Reshaping a nanobody against a DUF1508 protein

The surface this nanobody covers is a short helix and its neighbouring loops on a DUF1508 domain-containing protein from Caulobacterales.

Target sequence: MKPYIELKGASGAVYRYKLAENGEPGTTIAGNFVYVDAKGLVVFAGQANNLVDAKARWSEACARHGATCLYTRLNVSGASRADEYSDLVIALQPVMNQAD

Starting nanobody: EVQLVESGGGLVQPGRSLTLSCAASGFEIRLGSAGWYRQAPGKQRELVAAIFRDLTLYADSVKGRFTISRDNAKNSIYLQMNSLRPEDTALYYCALPVQAANAGIITSDDYWGQGTQVTVSS

This is the structural model for those sequences.
């Protein structure tokens, strides 16, 4: 497992995400997060006012989409989280972000 | 084969409006994301606006002035540019990220049009 990954958005911006150790976010700070499968493919991108909540869809991701790793990036500005979320979802089109 | 054809550029005075169009063929716009990018001489290409389903994203420099939209029936995306400024002068490209078609991995294989020139000058 890589301790950090870099994800490139539609804007060309590169975001550095940190592996959640033992699958736990390890913080209550706000941020962005992604679920990644064993091949390094992002299967879900999300944002949270409290990163403890980053695991809300983790069970589904593991069972249905092969997620193995949770990565997080601290981001305390709500506007910045929304922009980063949009930038990554538009670029990566994760399978769990395409439903409805 | 995917083809993108931009149109609608031109020379305009500051404060005026233009609408850019991008007609796509070989790919259904409704199935993925699409965006407008621009490149001024001596600068790096930058995102202007992008759209995926109901999600839109704008560069800070154009928020409130530019609007991206799409028409799935015409397989086209549009960029409405209002309150144009000299710094908006650039070659404007329509693009489809390759990740829209394949497993979500961004590569150098993104599809781009030839571009349409927008020049904003007194």
């Amino acid at each position: 497992m890589k301790p950090y990954i870099e994800l490139k958005g539609a804007s060309g911006a590169v975001y550095r995400y940190k592996l959640a150790e033992n699958g736990e976010p390890g913080t209550t700070i706000a941020g962005n997060f992604v679920y990644v499968d064993a091949k390094g493919l992002v299967v879900f991108a999300g944002q949270a006012n409290n990163l403890v909540d980053a695991k809300a869809r983790w069970s589904e991701a593991c069972a249905r989409h092969g997620a193995t790793c949770l990565y997080t990036r601290l981001n305390v500005s709500g506007a910045s989280r929304a922009d980063e979320y949009s930038d990554l979802v538009i670029a990566l089109q994760p399978v769990m972000n395409q439903a409805d | 084969e995917v083809q993108l054809v931009e149109s609608g550029g031109g020379l305009v005075q500051p404060g005026r409006s233009l609408t850019l169009s991008c007609a796509a063929s070989g790919f259904e716009i409704r199935l993925g994301s699409a965006g407008w990018y621009r490149q001024a001489p001596g600068k790096q290409r930058e995102l202007v606006a992008a759209i995926f389903r109901d999600l839109t994203l704008y560069a800070d420099s154009v928020k409130g002035r530019f609007t991206i939209s799409r028409d799935n029936a015409k397989n086209s995306i549009y960029l409405q540019m209002n309150s144009l400024r000299p710094e908006d002068t650039a070659l404007y490209y329509c693009a489809l990220p390759v990740q829209a078609a394949n497993a979500g991995i961004i590569t150098s294989d993104d599809y781009w049009g030839q571009g349409t020139q927008v020049t904003v000058s007194s």

Numbering is sequential along each chain, not by an antibody scheme. The target helix presents hydrophobic Val89, Ile90, Ala91 and Leu92, followed by Gln93 in a loop. Every structure and every effect on binding described here comes from computation, not from experiment.

1. Binder Gln99, in CDR3, rests against target Ala91 and Leu92. Is Q99R a gain, a loss or a wash? Result: a predicted wash, so the starting design stays. Arg99 hydrogen-bonds to the target's Leu92 backbone and trades Ala91 for Gln93, perhaps an even exchange.

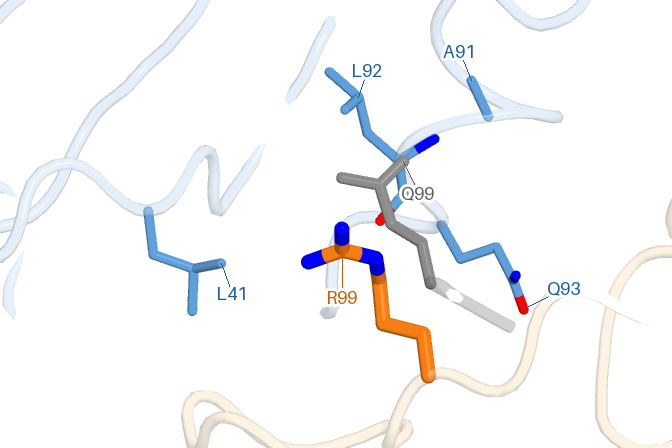
Q99R beside target Ala91, Leu92 and Gln93, with the old side chain gray, the new one orange and target residues blue. Only one of the repeated predictions is pictured each time, with dashes for its possible hydrogen bonds; only those that persist from model to model count as bonds in the text.

2. Next door, binder Ala100 has no steady partner. Would A100Y tend to improve or spoil binding? Result: it seems to do neither in the model, and is dropped. The ring only grazes target Ala91, apparently adding little.

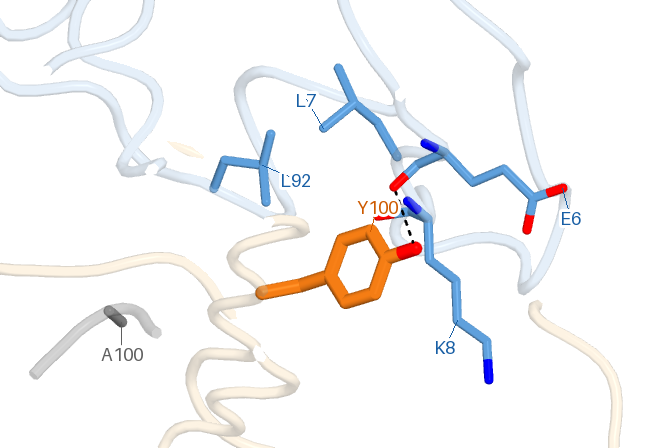
A100Y near target Leu7, Lys8 and Leu92, with the old binder laid onto the new pose.

3. Binder Leu31 brushes target Gln93, and binder Thr56 brushes target Ser86 and Ile90. True or false: L31V+T56D makes a weaker binder? Result: false; predicted binding barely shifts, and neither swap is kept. Both positions remain on the fringe, which may explain their tolerance.

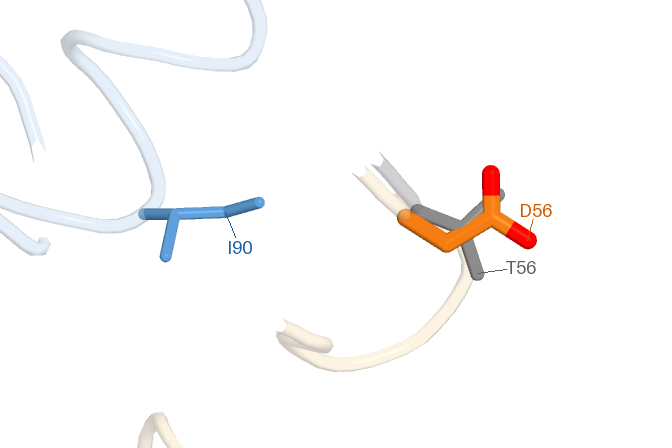
T56D beside target Ile90.

4. Binder Ser33, in CDR1, lies against target Ile90, hydrogen-bonding to its backbone and to Gln93. Binder Phe52, in CDR2, covers target Val89, Ile90 and Gln93. How would S33G+F52R change engagement? Result: modelled engagement weakens greatly, and the mutant is discarded. No reliable bound arrangement emerges. Putting a charge on a hydrophobic patch is a plausible cause, but the two swaps are not separated here.

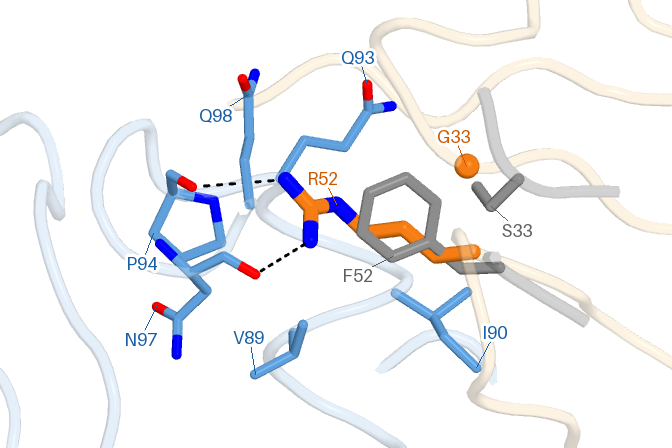
S33G+F52R near target Val89, Ile90 and Gln93.

5. Return to binder Gln99, against target Ala91 and Leu92. What happens to affinity with Q99N? Result: predicted affinity holds steady, and glutamine stays. The shorter asparagine makes no lasting contact, suggesting that the original packing contributes little in this design.

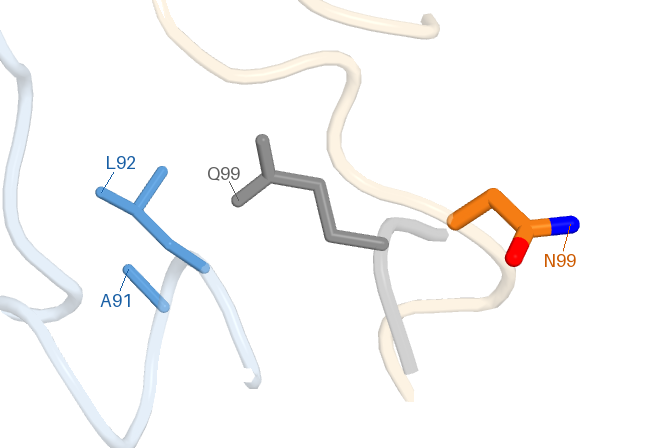
Q99N beside target Ala91 and Leu92.

6. Binder Gly32 skims target Gln93, while binder Ala50 sits on target Ile90. Is G32V+A50R a gain, a loss or a wash? Result: a large predicted loss, so neither swap is kept. The binder can no longer be placed with confidence. Arginine may be too bulky and polar for alanine's spot, though valine could also strain CDR1.

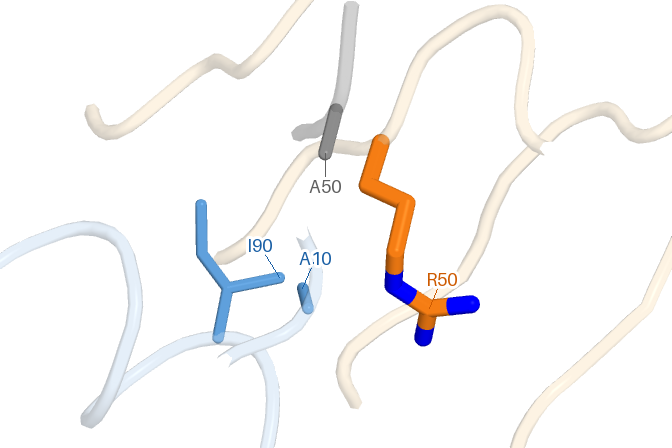
A50R near target Ala10 and Ile90.

7. Binder Ser33 hydrogen-bonds to target Ile90 and Gln93. Would S33T tend to improve or spoil binding? Result: it is predicted to spoil it, and serine stays. The pose becomes uncertain. Threonine retains the hydroxyl, so its extra methyl group may be crowding a tight site.

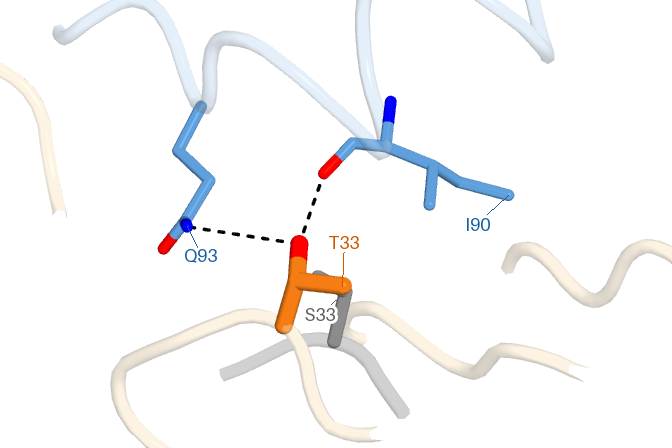
S33T beside target Ile90 and Gln93.

8. Take that same hydrogen-bonding Ser33 together with binder Pro97, a CDR3 residue without steady contact. True or false: S33G+P97I makes a weaker binder? Result: false; it is predicted to bind far more strongly and becomes the best design so far. Binder Gly33 merely grazes target Gln93, but binder Ile97 meets target Ile90 and hydrogen-bonds through its own backbone to Gln93. Replacing proline frees a backbone NH, which may enable that bond, although this mutant alone cannot divide the credit.

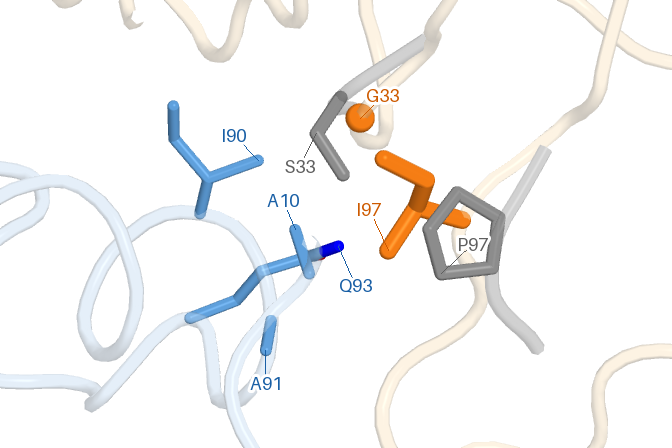
S33G+P97I near target Ile90, Ala91 and Gln93.

9. Binder Ile97 now touches target Ile90 and Gln93, while binder Gln99 leans on Gln93 and bonds to the target backbone at Leu92 and Gln93. How would I97S+Q99S change engagement? Result: computed engagement weakens sharply, and the mutant is dropped. Both serines make backbone hydrogen bonds to target Gln93, yet the Ile90 contact goes and the pose shifts. Such bonds seem insufficient without larger side chains to seat the loop.

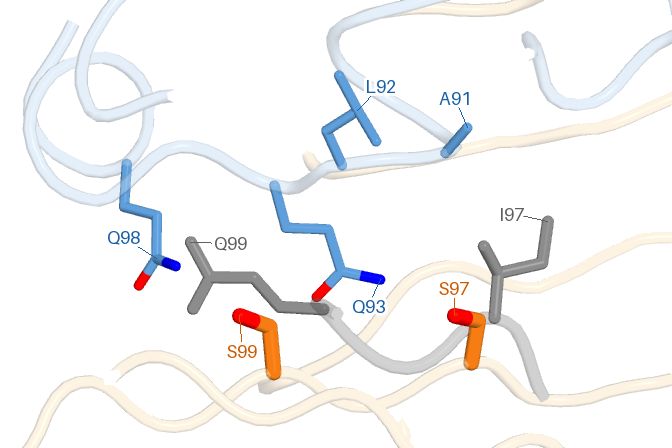
I97S+Q99S near target Leu92 and Gln93, with the old binder laid onto the new pose.

10. Further along CDR3, binder Ile106 rests on target Ala91. What happens to affinity with I106N? Result: predicted affinity rises, making this the best design so far. Asn106 nestles against target Leu41, Val42 and Leu92, hydrogen-bonding to the backbones of Val42 and Leu92. An amide probably suits these exposed backbone groups well enough to offset binder Ile97 losing its packing against target Ile90.

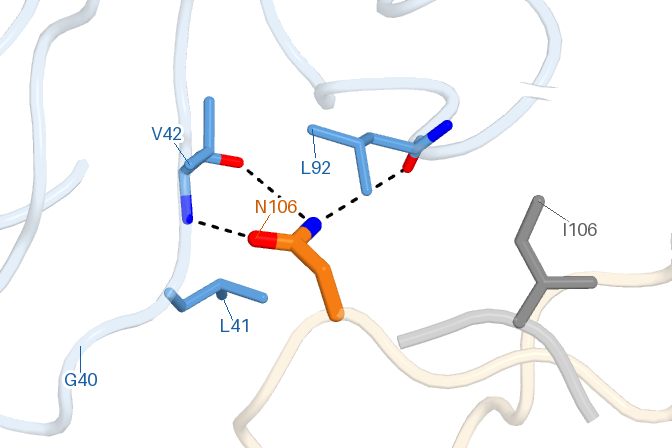
I106N near target Leu41, Val42 and Leu92, with the old binder laid onto the new pose.

11. Binder Ile97 retains its backbone bond to target Gln93. Is the reversal I97P a gain, a loss or a wash? Result: a large computed loss, so isoleucine stays. Proline only skims target Ile90, Ala91 and Gln93. The bond disappears, and binder Leu57, Gln99 and Asn106 lose some packing, though binder Arg53 gains a bond to the target's Asn97 backbone. This isolates position 97, where proline's missing NH and rigid ring are the likely problems.

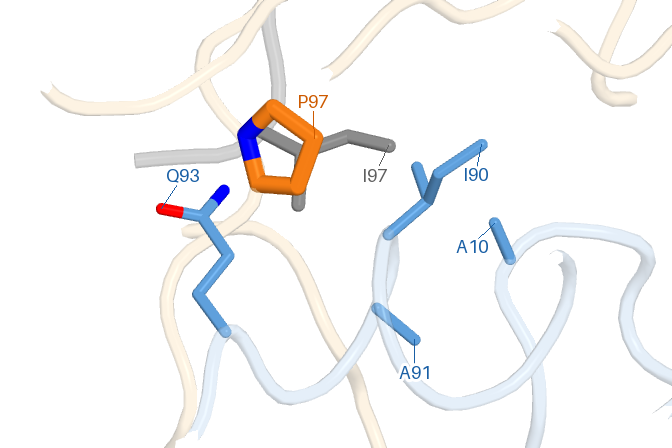
I97P near target Ile90, Ala91 and Gln93.

12. Binder Ile29, in CDR1, makes no steady target contact. Would I29F tend to improve or spoil binding? Result: it spoils predicted binding and is dropped. Phe29 finds no partner either, while binder Arg53 and Ile97 actually gain contacts. The contacts do not explain this loss.

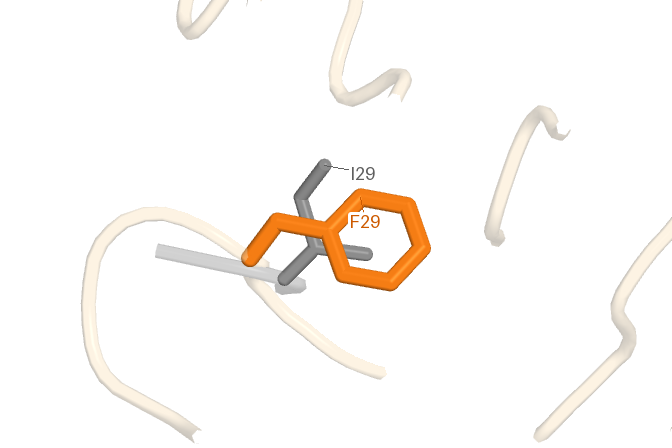
I29F, with no target residue close enough to be drawn.

13. Binder Ile51, in CDR2, only brushes target Ile90. True or false: I51W makes a weaker binder? Result: true, according to the prediction, so isoleucine stays. Tryptophan touches that residue just as lightly, leaving the loss unexplained by contacts; its bulk might disturb CDR2.

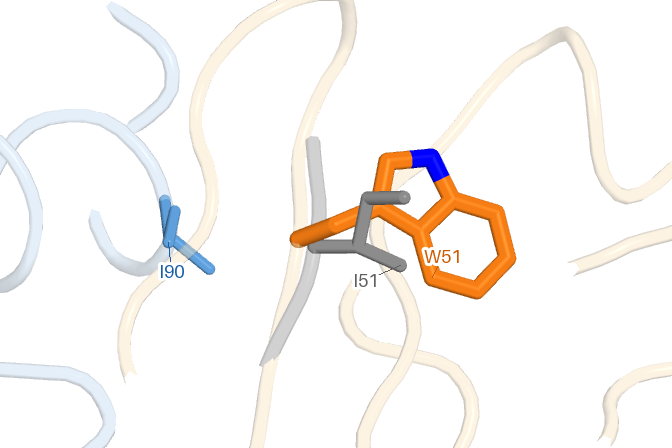
I51W beside target Ile90.

14. Binder Phe52 now covers target Val89, Ile90, Gln93 and Gln98. How would F52M change engagement? Result: modelled engagement is essentially unchanged, and phenylalanine stays. Methionine keeps those partners except Gln98, suggesting that hydrophobic coverage matters more here than an aromatic ring.

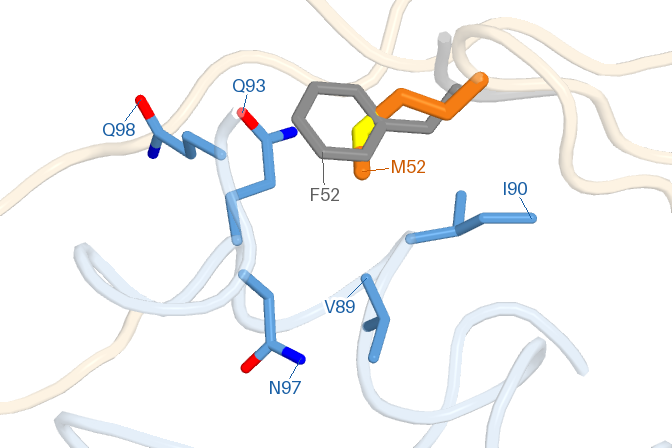
F52M near target Val89, Ile90, Gln93 and Gln98.

15. In the best design so far, binder Gln99 bonds to the target's Leu92 backbone and leans on Gln93. What happens to affinity with Q99R in this setting? Result: predicted affinity rises, and the swap is kept. Arg99 stays against target Gln93 but loses the hydrogen bond. Elsewhere, binder Arg53 bonds to target Gln98, binder Ile105 meets target Leu41, and binder Asn106 trades packing against target Leu92 for Leu7. Since this swap is neutral in the starting design, its benefit probably depends on how the remodelled CDR3 sits.

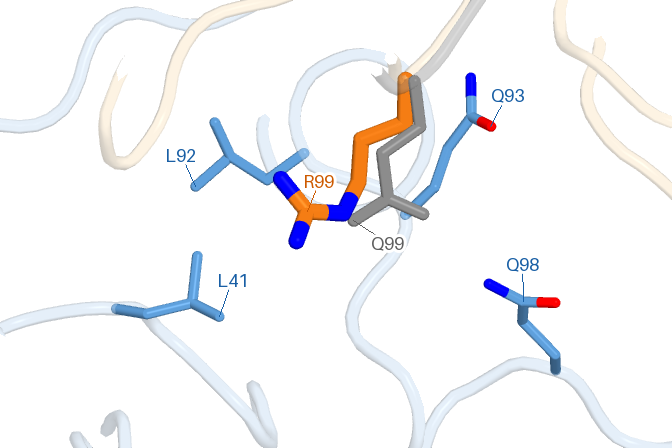
Q99R near target Leu41, Leu92, Gln93 and Gln98.

16. Binder Arg53 touches and hydrogen-bonds to target Gln98, and binder Ile105 lies on target Leu41. Is R53D+I105S a gain, a loss or a wash? Result: a predicted wash, and neither swap is kept. Aspartate bonds instead to the target's Ala99 backbone, while serine scarcely reaches Leu41. These contacts may be dispensable, or the changes may cancel.

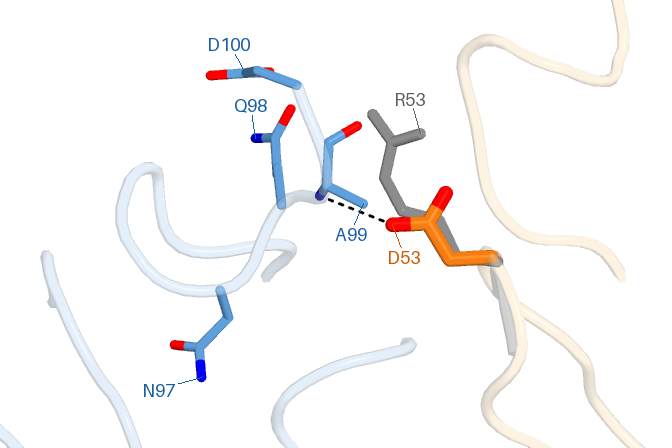
R53D near target Gln98 and Ala99.

The best design overall is S33G+P97I+Q99R+I106N, with a confidently modelled interface and far better predicted binding than the start.

Final sequence: EVQLVESGGGLVQPGRSLTLSCAASGFEIRLGGAGWYRQAPGKQRELVAAIFRDLTLYADSVKGRFTISRDNAKNSIYLQMNSLRPEDTALYYCALIVRAANAGINTSDDYWGQGTQVTVSS

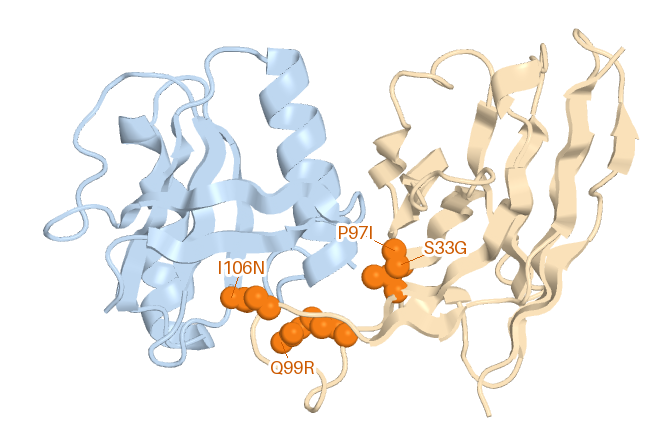
The final complex, with the target pale blue, the binder pale orange and side chains that differ from the start as orange spheres.

What, then, does this target want? Over target Val89 and Ile90, the predictions favor nonpolar cover: small Ala50 on the binder, and phenylalanine or methionine at 52. Binder Leu55 and Leu57 extend along the helix, Tyr37 and Leu47 meet target Ala10 and Ser11, and binder Lys63 pairs with target Asp83, though no swap tests these.

In CDR3, the predictions favor isoleucine at 97, its backbone bonded to target Gln93, and asparagine at 106, bonded in the final design to the target backbone at Gly40 and Val42. With these and binder Gly33 in place, arginine is preferred at 99. They disfavor binder proline at 97, threonine at 33, large aromatics at 29 or 51, and serines together at 97 and 99. Arginine at 50 or 52 also looks unfavorable, though each is seen only alongside another swap.